A tryptophan sits in a loop of the target, a bacterial DNA-directed DNA polymerase, within a site that mixes hydrophobic side chains with several arginines. The binder is a 64-residue miniprotein that meets this site with two helices.

Target sequence: MLKNPLDRHVVVDCETTGLWPRHGHRVIEIGAVAIENRVVVGEFATLIDAGVSIPPEVQAIHGITDEMLEGRPPPEEILPRFYDFIRESILVAHNAAFDIRFLRHEFARLGMGLPHPHVCTLEMSRRRFPRLADYTLETIYLHLFPDPSFLRQNHRALDDARMTAKIWMKMEGG

Starting binder sequence: SLKRVIQNTKDDLFAILADLEDELDAYEKAGAEKDKEEIDTLNAILDVLRPIVDTLFFTLGDMN

Co-folded model of the target and the binder:
């Protein structure tokens, strides 16, 4: 045996129709980045037609419209594919309580669990850099990588997952 | 700074309410009929607090 402990991390980001999955809000986009041995080995990105309308104030934040979701796969098609993508891994998210809770509710609607352990880059960054102005992805990114050319502007899931992955790998590798 | 306090307050409130929502979901699934009054009271409190957290997120443009 080369002891190769589980070294697959999947950084995930979700866009949703609101903040509260218990109150009818749904995942409408998943972006994810799989990392093995500190190398990106795959990406997953999809819009999801959950059959619900997107409130205008939420649309203003992430730019996803009802029209963009027309014809996209439903959750019962996407979530099993996402589950296969994450395999056995540790999930990584910025504010993981948000993304993991949403994903758990979505899998539960299909009679599935999400037993994967997770880590939260927001909490990691609060511990490691306790005096930042805030702990948004942008602020943490600029603290670690003072090149502003990679700043996102529209809260799209894969772009946020990529930024989170860069932050996470930098904090893990020093 | 005042910006740090406001942003941290938003994040802390969200985390607290999210945890409480998860706990209430677990109690409701377990058939916690004996805890109904407490569950109803906590749900009423959450109905007031969720819109405040929504407003903070929408005002700051930060919906993760």
């Amino acid at each position: 045996m080369l002891k190769n402990p589980l070294d697959r991390h999947v950084v995930v980001d979700c866009e949703t129709t609101g903040l509260w999955p218990r109150h009818g809000h749904r995942v409408i986009e998943i972006g994810a980045v799989a990392i093995e041995n500190r190398v990106v080995v795959g990406e997953f990105a999809t819009l999801i037609d959950a059959g619900v309308s997107i409130p205008p104030e939420v649309q203003a934040i992430h730019g996803i419209t009802d029209e963009m979701l027309e014809g996209r796969p439903p959750p019962e098609e996407i979530l099993p594919r996402f589950y296969d993508f994450i395999r056995e891994s540790i999930l990584v998210a910025h504010n993981a309580a948000f993304d993991i809770r949403f994903l758990r509710h979505e899998f539960a609607r299909l009679g599935m669990g999400l037993p994967h352990p997770h880590v939260c880059t927001l909490e990691m960054s609060r511990r490691r850099f306790p005096r930042l102005a805030d702990y948004t992805l942008e602020t943490i990114y600029l603290h670690l990588f003072p090149d502003p050319s990679f700043l996102r502007q529209n809260h799209r899931a894969l772009d946020d997952a990529r930024m989170t992955a860069k932050i996470w790998m930098k904090m893990e590798g020093g | 700074s005042l910006k740090r306090v406001i942003q941290n307050t938003k994040d802390d409130l969200f985390a607290i309410l999210a945890d409480l929502e998860d706990e209430l979901d677990a109690y409701e699934k377990a058939g916690a009929e004996k805890d109904k009054e407490e569950i109803d009271t906590l749900n009423a409190i959450l109905d007031v607090l969720r819109p405040i957290v929504d407003t903070l997120f929408f005002t700051l443009g930060d919906m993760n």

The structures here are modeled, so read every effect on binding as a prediction, not a measurement. Each mutant is compared with the parent, the best design up to that point.

## D25→E

Q: What does lengthening an acid on binder helix 1 with D25→E do?

A: Predicted affinity is about the same, so the parent stays. D25 forms a salt bridge with target R22, whereas the longer glutamate lies against R22 and hydrogen-bonds to target H105. A hydrogen bond from binder G61's backbone to target H155 disappears.

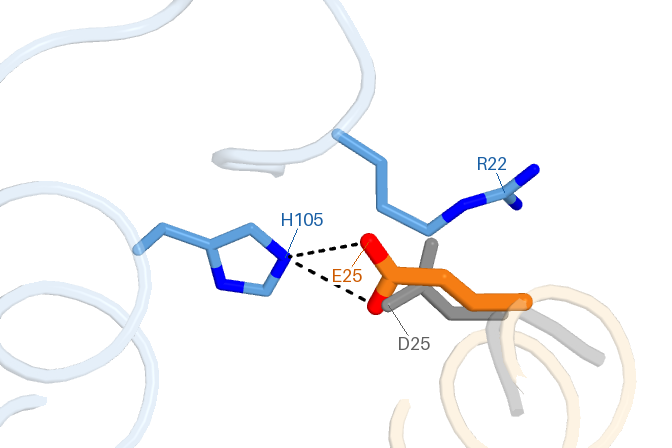
D25→E, with the old side chain in gray, the new one in orange, and target R22 and H105 in blue. Throughout, dashed lines are the polar contacts of just the one model drawn; only those that persist from model to model count as bonds in the text.

## M63→I

Q: How does a branched side chain, M63→I, fare at the end of helix 2?

A: Computed binding holds level, and the replacement is dropped. Methionine touches target G18, L19, V58 and I61, while the shorter isoleucine reaches only L19 and I61. Binder R4 gains contacts with target A133 and Y135, and binder G61 loses its hydrogen bond.

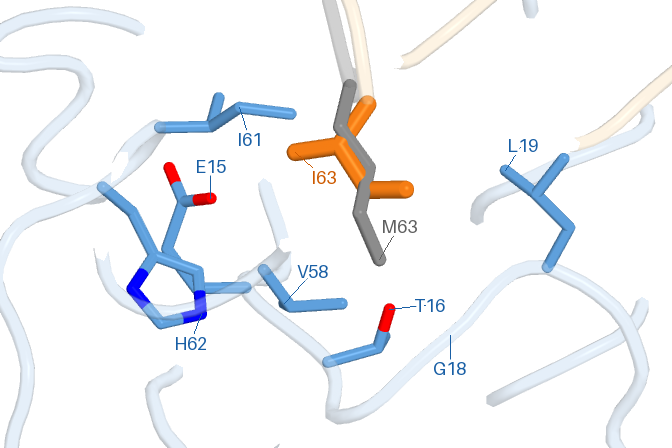
M63→I among target residues including G18, L19, V58 and I61.

## M63→V

Q: And the still smaller M63→V?

A: Predicted binding is again similar, and methionine stays. Valine makes no lasting target contact and the G61 bond goes, though binder F14 and F58 now touch target L19. Position 63 appears to contribute little.

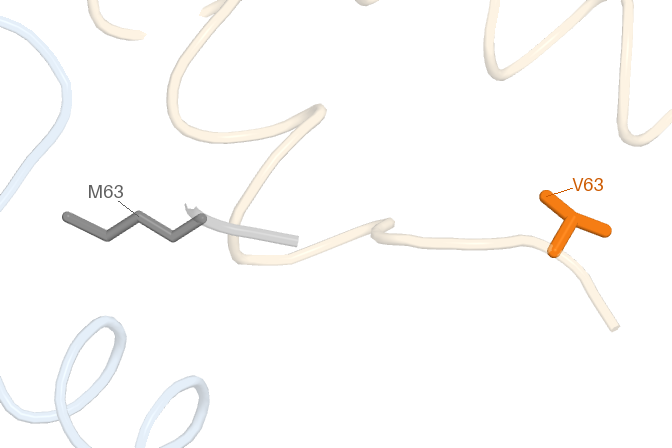
M63→V, with the old binder laid onto the new pose.

## F14→L + N64→S

Q: What follows from F14→L + N64→S, in helix 1 and at the binder's tail?

A: Predicted affinity hardly moves, and neither is kept. Leucine retains phenylalanine's contacts with target W20 and F98 and adds L19, suggesting that another hydrophobic side chain can serve. Serine gives up asparagine's fleeting contacts. Among other shifts, binder E21 loses its salt bridge to target R22 and meets target R101.

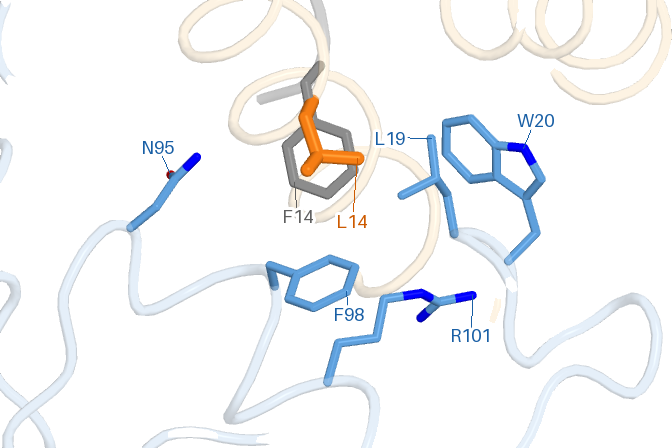
F14→L with target L19, W20, N95, F98 and R101.

## L24→I

Q: Does moving a side-chain branch with L24→I, in helix 1, matter?

A: The mutant is predicted to bind about as tightly as the parent, which stays. Leucine only grazes target R22, and isoleucine rests against it. That closer fit, accompanied by loss of binder G61's bond, brings no net gain.

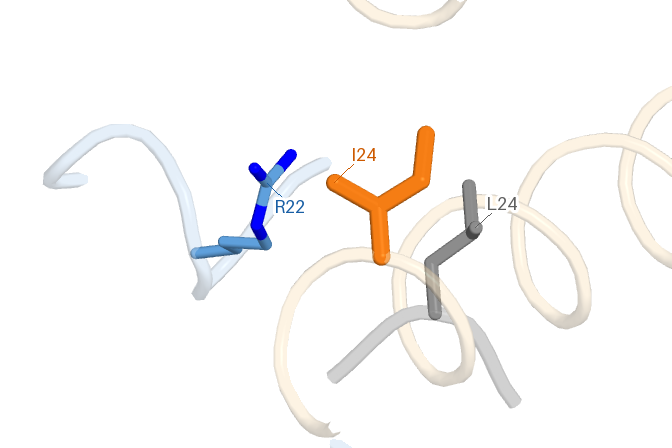
L24→I beside target R22.

## D62→Y

Q: What about an aromatic ring late in helix 2, D62→Y?

A: Computed binding is essentially unchanged, so tyrosine is set aside. Aspartate brushes target H155, but the ring finds no steady partner. Binder F58 gains contact with target L19, while losses include binder D25's salt bridge and the G61 bond.

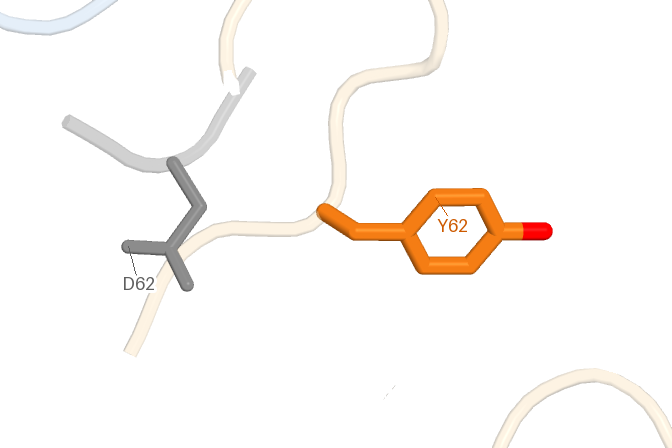
D62→Y, with the old binder superimposed on the new pose.

## E21→K + D54→N

Q: What happens when E21→K + D54→N replaces an acid on each helix?

A: Predicted binding is far weaker, and the pair is rejected. In the parent, E21 forms a salt bridge with target R22 and a hydrogen bond to target H23, while D54 hydrogen-bonds to target W20. The mutant cannot be placed reliably, so its contacts are unknown. Repulsion between lysine and the target's arginines is plausible, but neither replacement is tested alone.

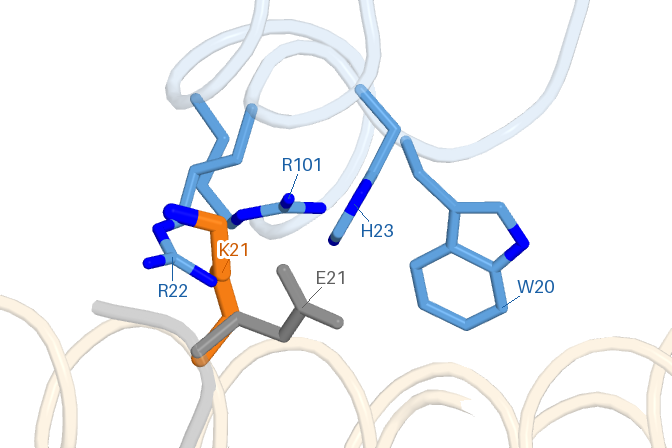
E21→K laid onto the parent's pose, near target W20, R22, H23 and R101.

## D12→I

Q: How does trading charge for a hydrophobic group, D12→I in helix 1, turn out?

A: There is little change in predicted affinity, and aspartate stays. Its salt bridge to target R126 vanishes, as does binder G61's bond, and isoleucine makes no stable contact. The bridge may be worth little because water competes for both charges.

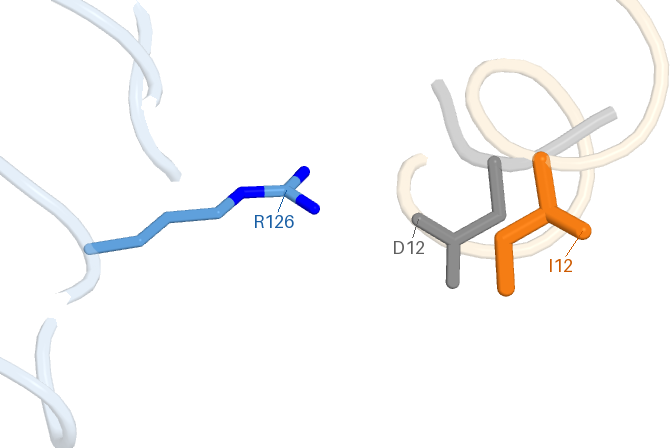
D12→I with target R126.

## R4→S + D25→E

Q: What does the helix 1 combination R4→S + D25→E give?

A: Predicted affinity increases, and this mutant becomes the parent. Arginine touches target A133, whereas serine touches both A133 and D134 and hydrogen-bonds to D134. E25 again meets target R22 and H105, and binder G61's bond is lost. Since D25→E alone is neutral, the gain probably comes from serine, alone or together with E25.

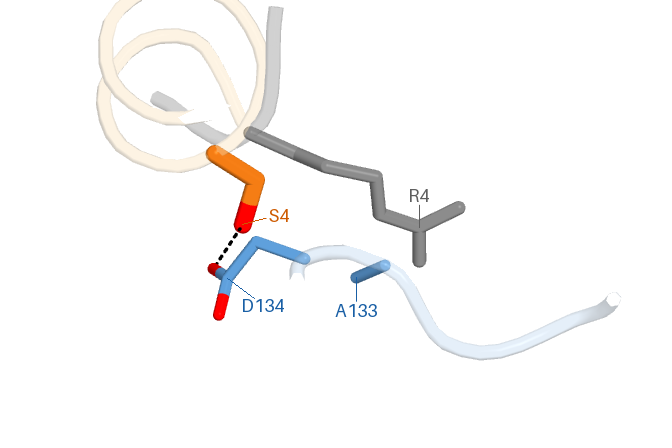
R4→S near target A133 and D134, with the old binder laid onto the new pose.

## S4→N

Q: How does another polar residue at that position, S4→N, compare?

A: This mutant is predicted to bind more weakly, so serine stays. Asparagine still touches target A133 but loses both the contact and the hydrogen bond with D134. Like arginine, it may be too long to place a donor where serine's hydroxyl sits.

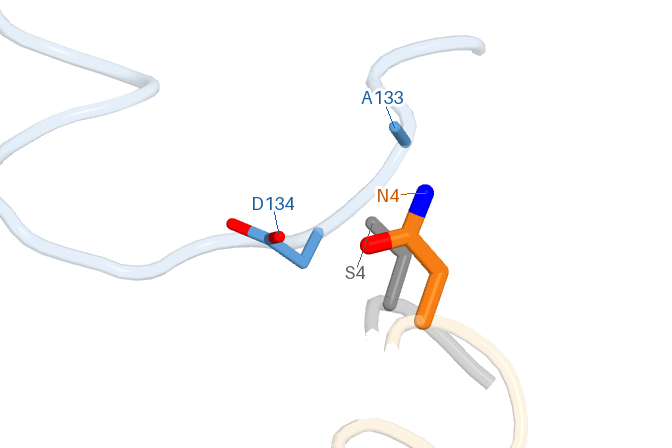
S4→N beside target A133 and D134.

## K10→Y

Q: What is the effect of K10→Y in helix 1?

A: Computed binding goes up, and tyrosine is carried forward. Lysine has no consistent target contact and tyrosine only skims target L19, so direct contact explains little. Nearby shifts may matter: binder F14 gains target A97, while binder E21 moves its salt bridge from target R22 to R101 and loses its bond to H23.

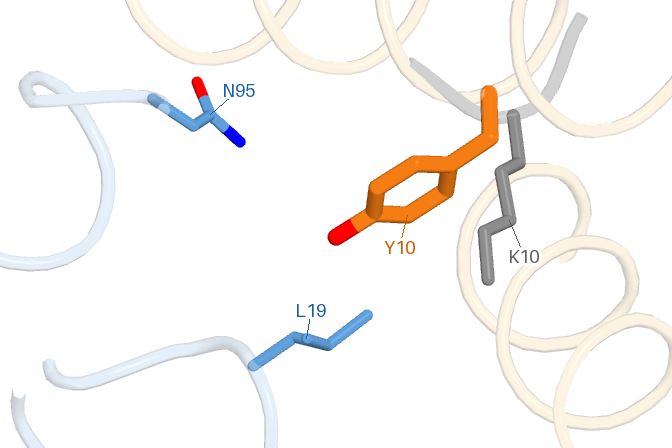
K10→Y with target L19 and N95.

## G61→M

Q: Does adding a side chain to helix 2 with G61→M change anything?

A: Predicted binding stays about level, and glycine remains. Methionine settles against target I61, which glycine scarcely reaches, but this extra hydrophobic contact apparently adds little.

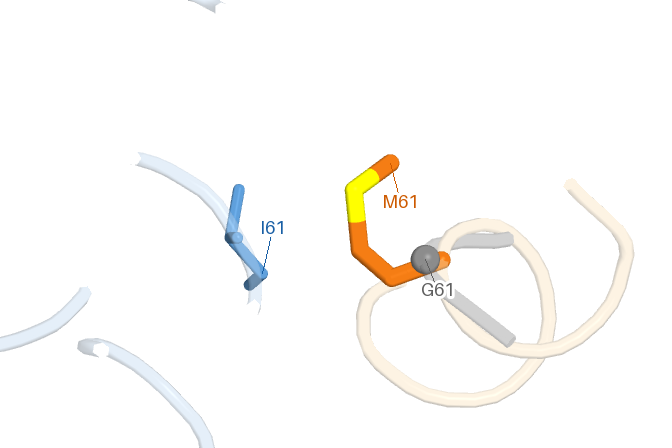
Binder G61→M beside target I61.

## D54→G

Q: What about removing one from helix 2 with D54→G?

A: Predicted affinity is much the same, and the parent stands. Aspartate touches and hydrogen-bonds to target W20. Glycine only grazes target L19 and W20, and binder F14 also loses its W20 contact. This tolerance points toward E21→K as the trouble in the earlier pair, though the parent and replacement differ.

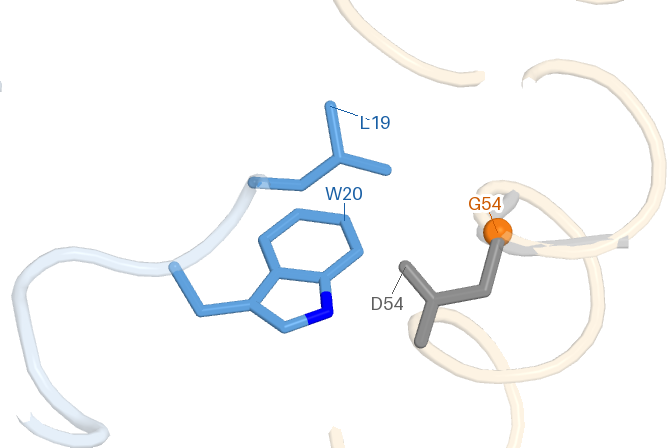
D54→G with target L19 and W20.

## F57→V

Q: How does the binder respond to F57→V in helix 2?

A: Computed binding barely shifts, and valine is not adopted. Phenylalanine spans target L19 and I61, while valine keeps only L19, and binder D54 no longer leans on target W20. The ring's extra reach seems dispensable.

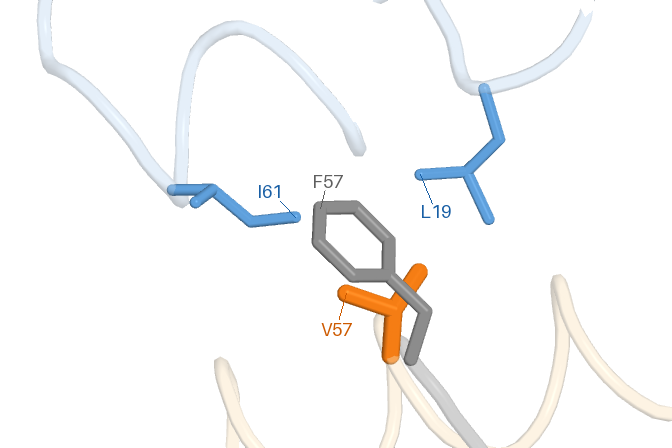
F57→V near target L19 and I61.

## D22→S + F57→I

Q: What comes of changing both helices with D22→S + F57→I?

A: The two leave predicted affinity roughly where it is, and neither is retained. Serine replaces the salt bridge to target R101 with a hydrogen bond, while binder E25 forms its own bridge to R101, perhaps compensating. Isoleucine, like valine, keeps target L19 and loses I61.

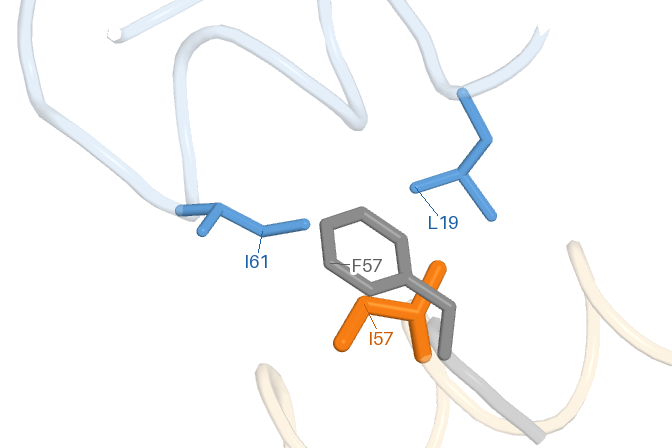
F57→I near target L19 and I61.

## L17→A

Q: What does trimming a helix 1 side chain with L17→A do?

A: Predicted binding is stronger, and alanine is kept. Both residues touch target W20, and binder D54 stops resting against that ring while keeping its hydrogen bond. These contacts do not explain the gain. Alanine may give the tryptophan more room or favor the helix.

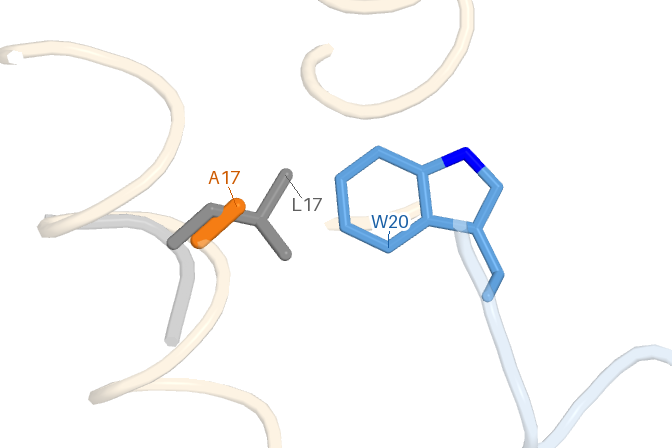
L17→A beside target W20.

## The resulting design

The best design carries R4→S + K10→Y + L17→A + D25→E and is predicted to bind far more tightly than the start, with a confidently modeled interface.

Final binder sequence: SLKSVIQNTYDDLFAIAADLEDELEAYEKAGAEKDKEEIDTLNAILDVLRPIVDTLFFTLGDMN

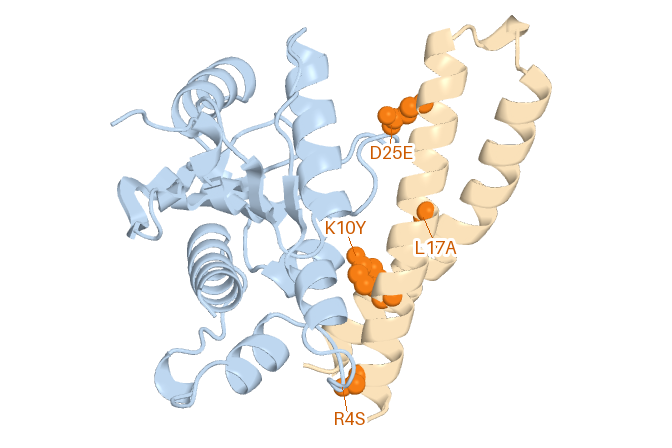
The whole final complex, with the target in pale blue, the binder in pale orange and side chains that differ from the start as orange spheres.

## What this target wants

The predictions favor a binder that surrounds target W20, here using F14, A17, E21, R50, V53 and D54. Alanine is preferred to leucine at binder position 17. Binder F57 and F58 extend the hydrophobic surface across target L19, V58 and I61, although smaller hydrophobic residues also serve at 57.

Binder acids E21, D22, E25 and E28 complement target R22 and R101. Near the start of helix 1, the models favor a small hydrogen-bond donor, serine, at position 4 facing target D134. They also favor tyrosine over lysine at 10, for less obvious reasons.

Replacements at binder positions 12, 24 and 61 through 64 offer no predicted gain, so a contact added or lost is a poor guide by itself. The predictions argue against the longer asparagine or arginine at position 4, and most strongly against combining lysine at 21, beside the target's arginines, with asparagine at 54.